Mutating a minibinder against a cyclophilin-like fold protein

Our target was a cyclophilin-like fold protein from Betaproteobacteria, with this sequence: MASTSTNLGALMVATALTTGMSTAAAITSTSITIHAGNAVFNAKLNDNNTAREFIAALPITLKMTRWGDREYYGKPGLKLSDQSPRRNGFDNGDVAWWPSGGSFAIFFNNKVNPDISDLIVIGKVSSDLTLFDALGEVVEMRIELAR

We began with a helical minibinder of 76 residues: MRAARLELGRRIVEARDAAELRALLKQFRAEVAGLPPPERRRRVSDLQHLIMHDDGGYLKSRRKRRRLLRLIERLR

Predicted starting complex, target first:
């Protein structure tokens, strides 16, 4: 009795991804480097209006100030779109714009953190966040597109 | 209402001396005293972030900013 069997084997293997022509994928996801003292951090930026306007202003050099064990922030003097999704609070690695303060921030530790309102997350640091531990109270950061 | 909250926070960070700052903080304390605890904590947190992210006025000193952050933490 050889009835029809269920066939779920039609899996298309996308072997075309081996080409070095992934530039279209890079266009949809923008990488930056952040040079902070002797450390270099990598981050990927979101695809939102605030992030795109931030990208258009790169490269920038910005004095960043440490707040406790949780963030570095600075004021780049930019006017960025506030039409992007907002959230309260933050996650580790968040790169964010805070419209209320006109501030750019990198959060690296949310263990003890009261909520703040209306952050626009524009990206995420992909590097080891413990590298922030050795940085000083004020650090000049050079932020630029990655190649 | 959001505009009014931002107005007071801006006046606090722009305060020119300790007497003006004290008066504005008294106003802030009064505004948050009747709020539900989660909203009060968020208002305090937003003010603290505004104070830390501003680099002008009487609060230009990091020492003065840190001392103020400790004082307003008690309102949380």
């Amino acid at each position: 009795m050889a009835s029809t069997s269920t066939n779920l084997g039609a899996l298309m293997v996308a072997t075309a991804l081996t080409t070095g022509m992934s530039t279209a994928a890079a266009i949809t996801s923008t990488s930056i480097t952040i040079h902070a003292g002797n450390a270099v951090f990598n981050a990927k930026l979101n695809d939102n209006n605030t992030a795109r306007e931030f990208i258009a202003a790169l490269p920038i050099t910005l004095k960043m100030t440490r707040w406790g064990d949780r963030e570095y922030y600075g004021k780049p003097g930019l006017k960025l779109s506030d039409q992007s999704p907002r959230r309260n609070g933050f996650d580790n690695g968040d790169v964010a714009w805070w419209p209320s303060g006109g501030s750019f921030a990198i959060f690296f530790n949310n263990k003890v953190n009261p909520d703040i309102s209306d952050l626009i997350v524009i990206g995420k640091v992909s590097s080891d966040l413990t590298l922030f531990d050795a940085l000083g109270e004020v650090v000049e950061m050079r932020i630029e597109l990655a190649r | 209402m959001r505009a009014a909250r931002l107005e007071l926070g801006r006046r606090i960070v722009e305060a020119r001396d300790a007497a003006e700052l004290r008066a504005l903080l008294k106003q802030f304390r009064a505004e948050v005293a009747g709020l539900p605890p989660p909203e009060r904590r968020r208002r305090v947190s937003d003010l603290q972030h505004l104070i830390m992210h501003d680099d002008g006025g009487y609060l230009k000193s990091r020492r003065k900013r840190r001392r103020l952050l400790r004082l307003i933490e008690r309102l949380r």

The site on the target included three aromatic strand residues, W67, Y73 and W98, along with the polar E71 and S103. Nearby were S100 and loops carrying R86, N88 and the stretch from N113 to D118. The binder faced this surface mainly with its third helix.

All structures and effects on binding here were computed, not measured. Each variant was built from, and compared with, the best design so far, which I'll call the parent sequence.

The first variant combined R10L in helix 1 with D46M, Q48V and H49M in helix 3. R10 had no stable partner, but D46 hydrogen-bonded to target S117, Q48 lay against target W67, and H49 touched target W67, W98 and I116. The set was predicted to be strongly affinity-reducing. The variant could not be placed reliably on the target, so its contacts were unknown. Losing the aspartate's hydrogen bonds may have contributed.

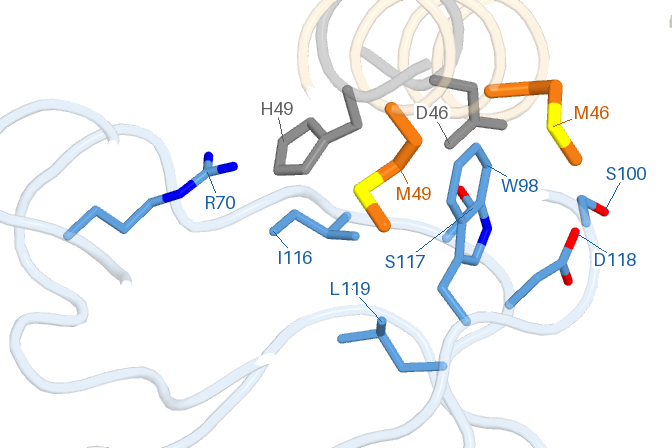
H49M and D46M near target W98, I116 and S117, with old side chains in gray, new ones in orange and target residues in blue. Only one of the repeated predictions is pictured each time, with dashes for its possible hydrogen bonds; the text counts only contacts that most of the models share.

Next came S45P, M52Q and L69A. S45 had hydrogen-bonded to the backbone of target D115, M52 had rested on target W67 and Y73, and L69 in helix 4 had no lasting contact. Modelled binding was far weaker than in the parent sequence. No dependable arrangement emerged, but proline removes the serine hydroxyl and could have distorted helix 3.

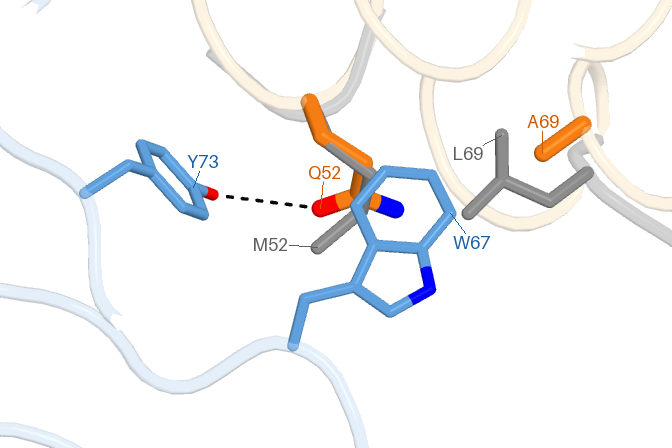
M52Q and L69A, with target W67 and Y73.

S45Y, M52L and H53Y changed the same serine and methionine, plus H53, which had hydrogen-bonded to target E71 and S103 while touching Y73 and W98. The expected result was a loss of binding. The new contacts were uncertain, though two bulky tyrosines may have been hard to fit.

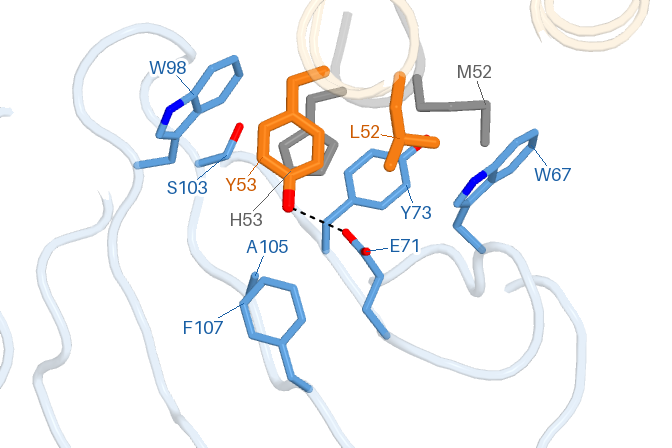
H53Y and M52L beside target W67, E71, Y73, W98 and S103.

In R42N, Q48Y and R66K, the old R42 had grazed target N88 and S117, Q48 had met target W67, and R66 in helix 4 had no regular partner. The predicted consequence for complex formation was a large loss. With no trustworthy pose, I can only suggest that tyrosine crowded the target's tryptophan, or that R42 mattered more than its light contacts implied.

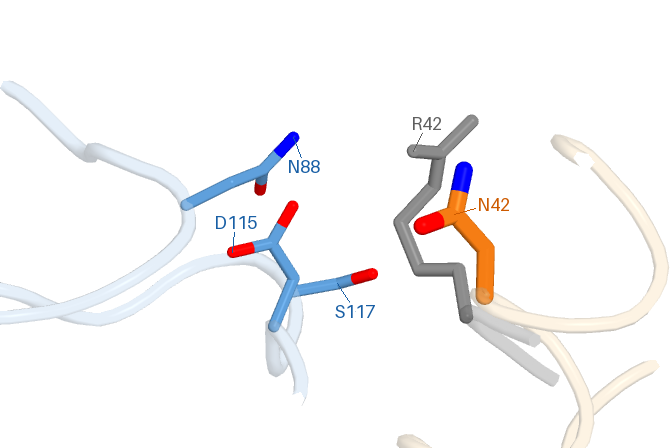
R42N overlaid on the parent's pose, near target N88, D115 and S117.

R42F, S45A, D54S and R65H replaced that arginine and the serine bonded to target D115, along with a loop aspartate brushing target K75 and a helix 4 arginine without stable contacts. The computation classed this as affinity-reducing and left the placement unresolved. One possible cost was that alanine has no hydroxyl to offer the target's backbone.

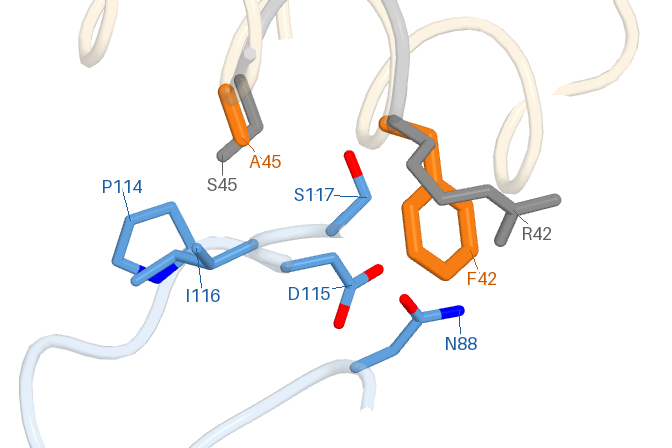
R42F and S45A near target N88, D115, I116 and S117.

Then came R2E, S45L, H49V and H53T. R2 in helix 1 had formed a salt bridge with target D118, close to target R86. S45 had held the target's loop, and both histidines had touched its aromatic rings. Predicted binding was much weaker than the parent's, with no clear geometry. Reversing the charge beside target D118 and shortening both histidines could each have hurt.

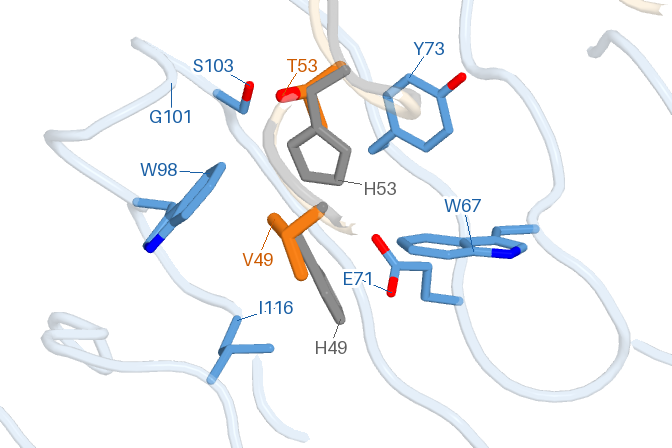
H53T and H49V superimposed on the parent's pose, with target W67, Y73, W98 and S103.

The next variant carried S45E, Q48V, H49W and R62E. The first three positions had contacted the target's D115, W67, W98 and I116, whereas R62 in helix 4 had no consistent partner. Taking these on was expected to weaken binding. The contacts could not be assigned, but glutamate may have been repelled by target D115, and tryptophan may have been too large for position 49.

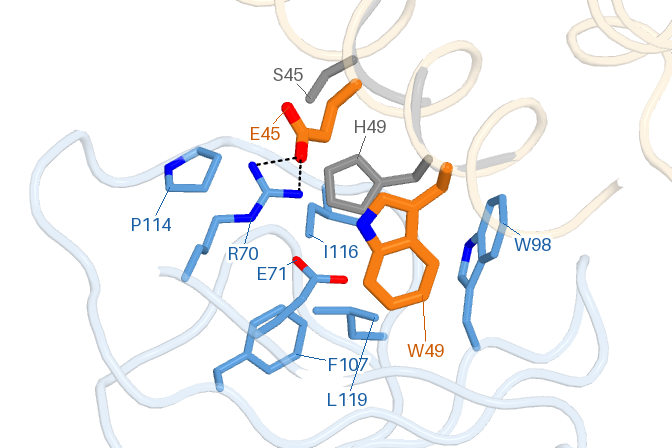
H49W and S45E among target R70, E71, W98 and I116.

S45E, Q48V and H49W were then applied at those same contacts together with F28L, at a helix 2 position that did not engage the target. For complex formation, the model gave a large loss, again without a settled pose. The steeper drop might reflect poorer packing within the binder, although the two variants also differed at position 62.

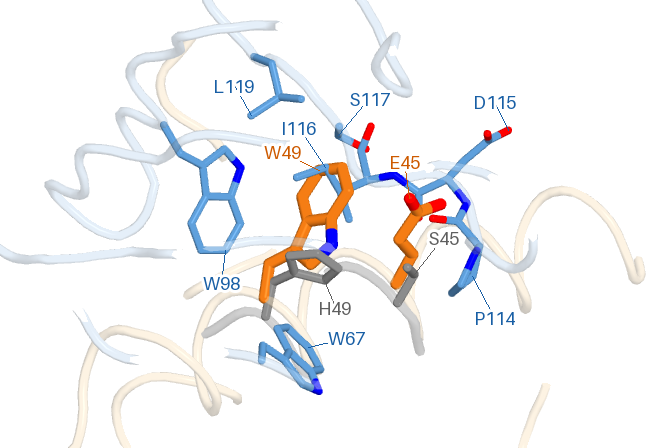
H49W and S45E placed on the parent's pose, near target W67, W98, D115 and I116.

R10E, R42Q, S45I and M52F altered two arginines with little or no target contact, the serine at target D115, and the methionine on target W67 and Y73. This combination was predicted to reduce affinity sharply, and its position was uncertain. Isoleucine cannot supply serine's side-chain hydrogen bond, and a rigid phenylalanine may have fitted the rings less well than flexible methionine.

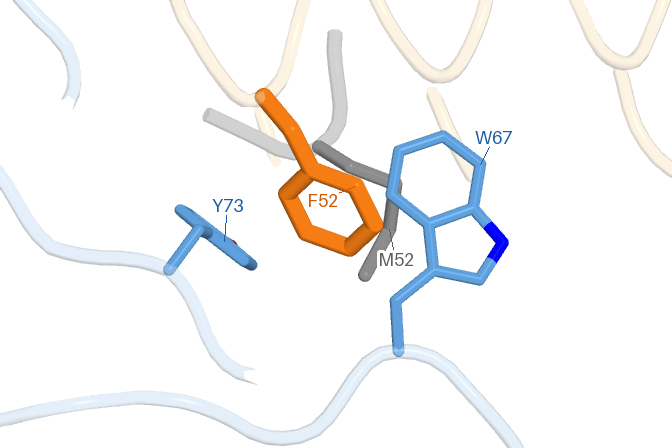
M52F beside target W67 and Y73.

H49L, H53T and R76Y changed both histidines on the target's aromatic patch, plus the binder's last residue, which had skimmed target P114. The modelled association was far weaker than for the parent sequence. No reliable contacts were available, but threonine may have been too short to reach the polar partners of H53.

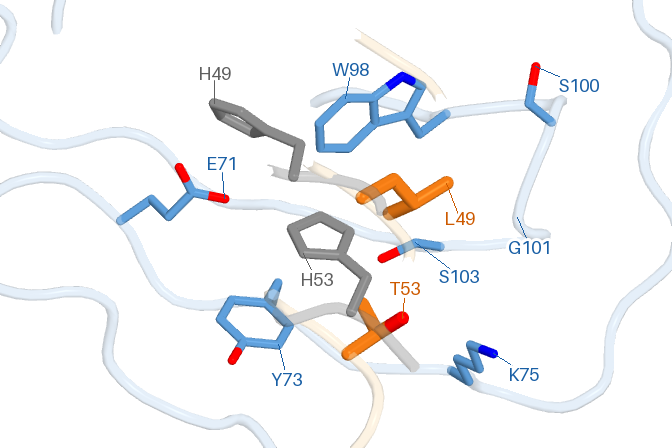
H53T and H49L near target E71, Y73, W98 and S103.

G9A and V13A in helix 1, L35M in a loop and K64R in helix 4 all involved residues without persistent target contacts. The expected result was essentially no change in binding, and the parent was kept. The replacements also stayed clear of the target, which probably explains the tolerance. Binder R76 gained a hydrogen bond to target N113 and a salt bridge to target D115, with no evident net benefit.

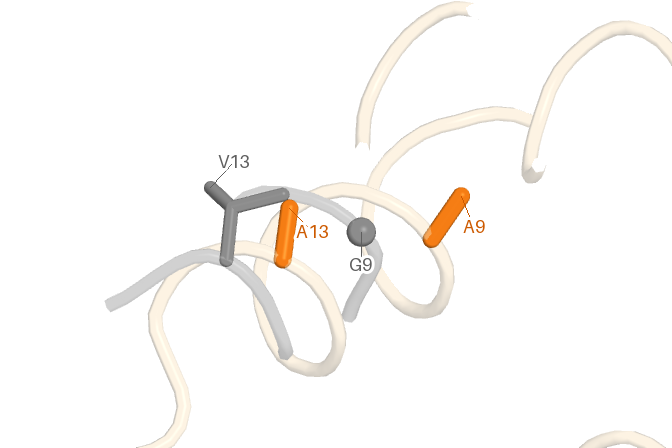
G9A and V13A, with no target residue near enough to draw.

Now consider M1S, H49L and H53Q. M1 had no stable contact. H49 had touched target W67, W98 and I116, and H53 had hydrogen-bonded to target E71 and S103. The predicted consequence was a large gain in complex formation, and this became the parent sequence.

S1 remained unengaged, while L49 lay against all three target rings, W67, Y73 and W98. Q53 kept the packing on target Y73 and W98 and the bond to S103, though not the one to E71. Elsewhere, binder D46 reached target W98, R76 paired with target D115, and M52 stopped packing against target Y73. Leucine plausibly suited the hydrophobic patch, while glutamine retained polar reach. Since H49L had fared badly alongside H53T and R76Y, its context seemed to matter, and no single mutation can take the credit.

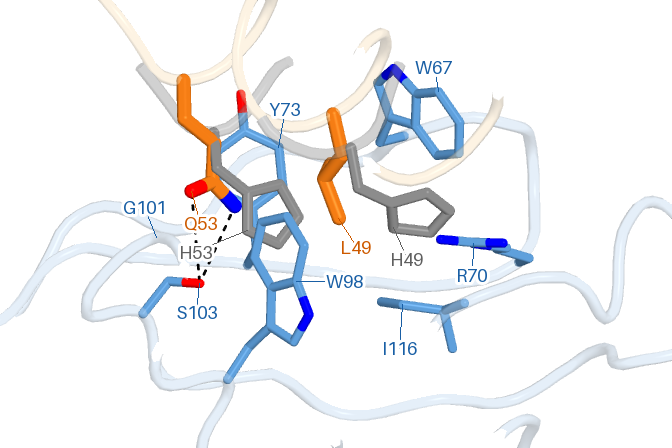
H49L and H53Q with target W67, Y73, W98 and S103.

Onto this parent went L6K, G9A, Q48L and L59G. L6 in helix 1 had touched target S100 and Q48 target W67, while G9 and the loop residue L59 lacked regular partners. The set was computed to be strongly affinity-reducing. There was no dependable pose to explain why, although replacing a leucine with glycine could have loosened the binder's fold.

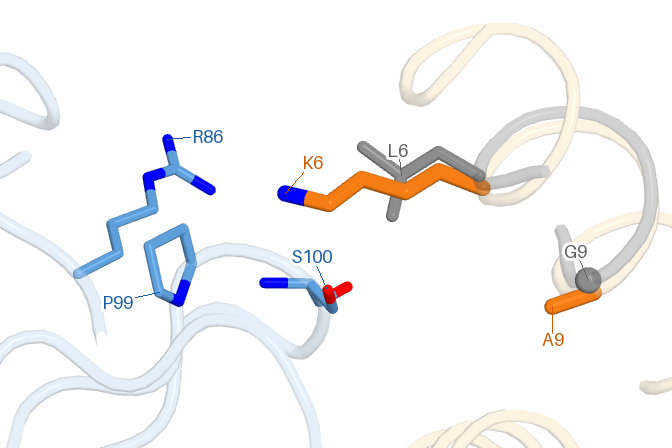
L6K and G9A overlaid on the parent's pose, near target R86, P99 and S100.

R2L, D46H, L49E and M52N changed the arginine paired with target D118, the aspartate bonded to target S117, and two residues on the aromatic patch. Predicted binding fell far below the parent's. The arrangement was unresolved, but burying a glutamate among the rings would probably be costly, as would giving up the salt bridge.

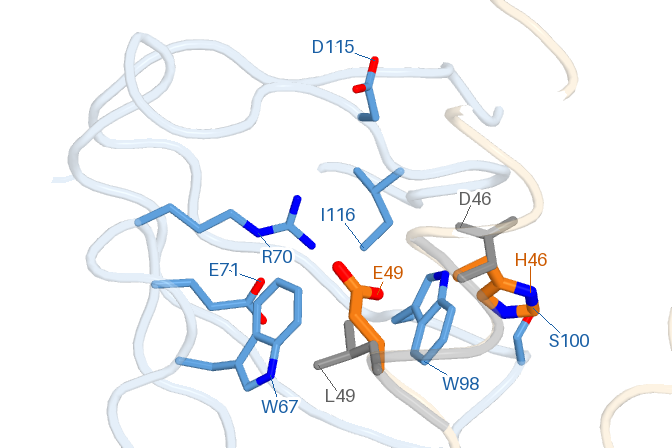
L49E and D46H set on the parent's pose, among target W67, E71, W98 and I116.

Next were L6M, R41E, Q53N and R62Q. L6 had met target S100 and Q53 had bonded to target S103, while R41 and R62 had formed salt bridges with target D115 and E137, respectively. Adopting these was expected to cause a large loss of binding. No firm placement resulted. Glutamate may have repelled target D115, and asparagine, one carbon shorter than glutamine, may have fallen short of target S103.

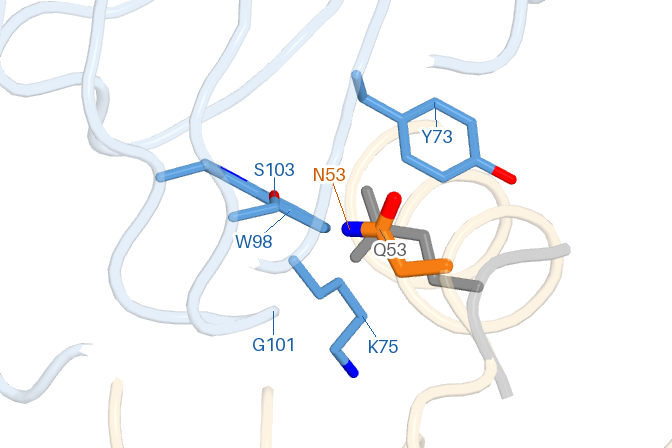
Q53N superimposed on the parent's pose, beside target Y73, W98 and S103.

With R5A, R42E, Q48M and Q53L, the old R5 had only grazed target D118, but R42 in this parent lay against target N88, D115 and I116. Both glutamines had touched the aromatic patch. The modelled effect on complex formation was a large loss, with contacts undetermined. Plausible causes were an acid facing the target's acidic loop and a leucine unable to hydrogen-bond to target S103.

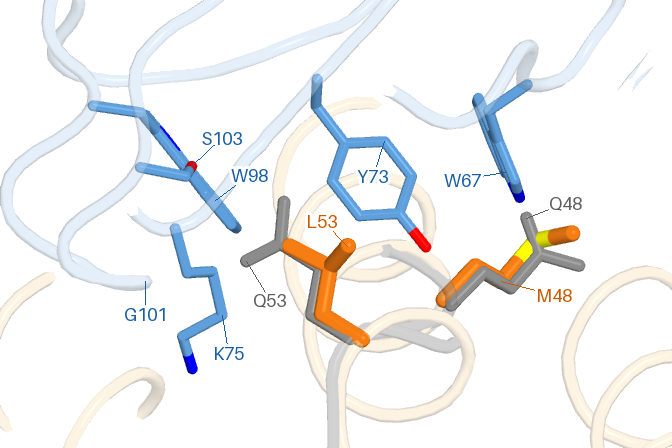
Q53L and Q48M placed on the parent's pose, with target W67, Y73, W98 and S103.

L6H, R42Y, S45Y and M52P replaced the leucine at target S100, two residues along the target's D115 loop, and the methionine whose backbone bonded to target Y73. The prediction was a steep reduction in affinity. No convincing pose was found, but proline could have disrupted helix 3, and the tyrosines could have crowded the loop.

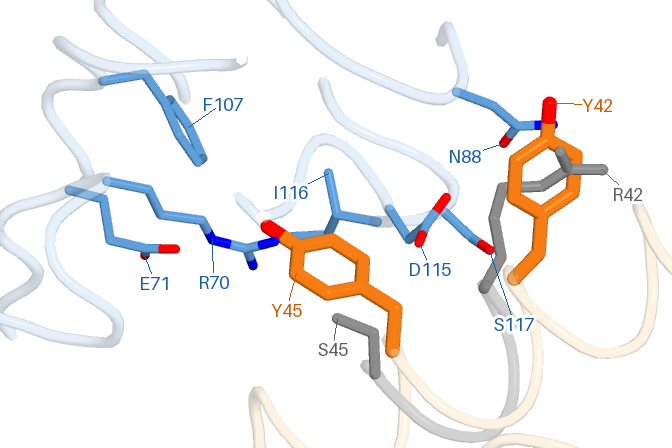
S45Y and R42Y overlaid on the parent's pose, near target N88, D115 and I116.

R2K, R5N, L49K and Q53N involved the two arginines near target D118, the leucine among the rings, and the glutamine bonded to target S103. Computed binding was much weaker than in the parent sequence. The geometry was uncertain, but a charge at position 49 and a shorter side chain at 53 were again reasonable suspects.

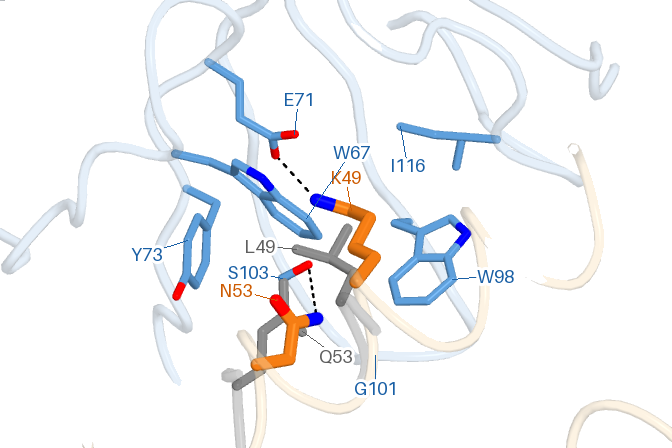
L49K and Q53N among target W67, Y73, W98 and S103.

Another variant combined L6K, L21A, S61D and K64E. L6 had rested against target S100, and the others, in helix 2, a loop and helix 4, had no lasting target contacts. The expected result was an improvement in binding, and all four mutations were kept.

K6 lost the contact with target S100 and sat near the like-charged target R86, while the other three stayed off the interface. Binder S45 gained a hydrogen bond to target N113, and binder R62 lost its salt bridge to target E137. These contacts did not readily explain the gain. Lowering the binder's considerable positive charge may have helped. L6K had also appeared in a much poorer variant, so I would not credit it alone.

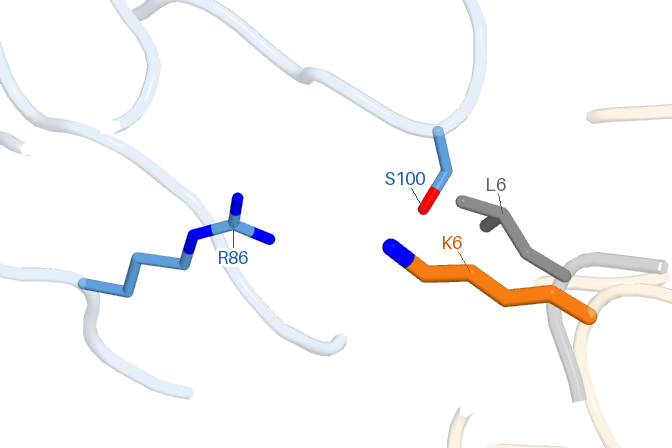
L6K near target R86 and S100.

That was the best design overall, predicted to bind far better than the start. It carried M1S, L6K, L21A, H49L, H53Q, S61D and K64E, and its interface was modelled with confidence: SRAARKELGRRIVEARDAAEARALLKQFRAEVAGLPPPERRRRVSDLQLLIMQDDGGYLKDRRERRRLLRLIERLR

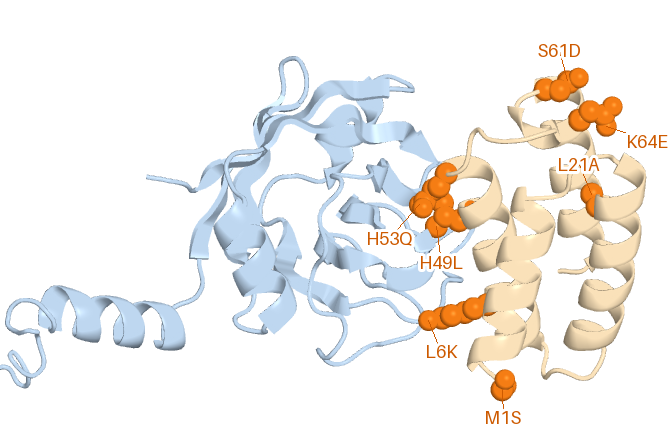
The final complex, with the target in pale blue, the binder in pale orange and side chains that differ from the start as orange spheres.

So what did this target want? Mutations always came in groups, so the preferences at single positions are inferences. The predictions favored an interface carried by helix 3, with leucine at 49 against the target's W67, Y73 and W98, flanked by the binder's Q48 and hydrophobic L50 and M52. At 53 they favored glutamine, long enough to lie on the rings and still hydrogen-bond to target S103.

Along the target's acidic loop, they favored a small hydrogen-bonding serine at 45, an aspartate at 46 for target S117, and an arginine at 42 lying against the loop. Arginines at 41 and 76 paired with target D115, and another at 2 with target D118. They disfavored combinations that put a charge or a tryptophan at 49, a short or purely hydrophobic residue at 53, bulk at 45, acids at 41, 42 or 45, or proline within helix 3.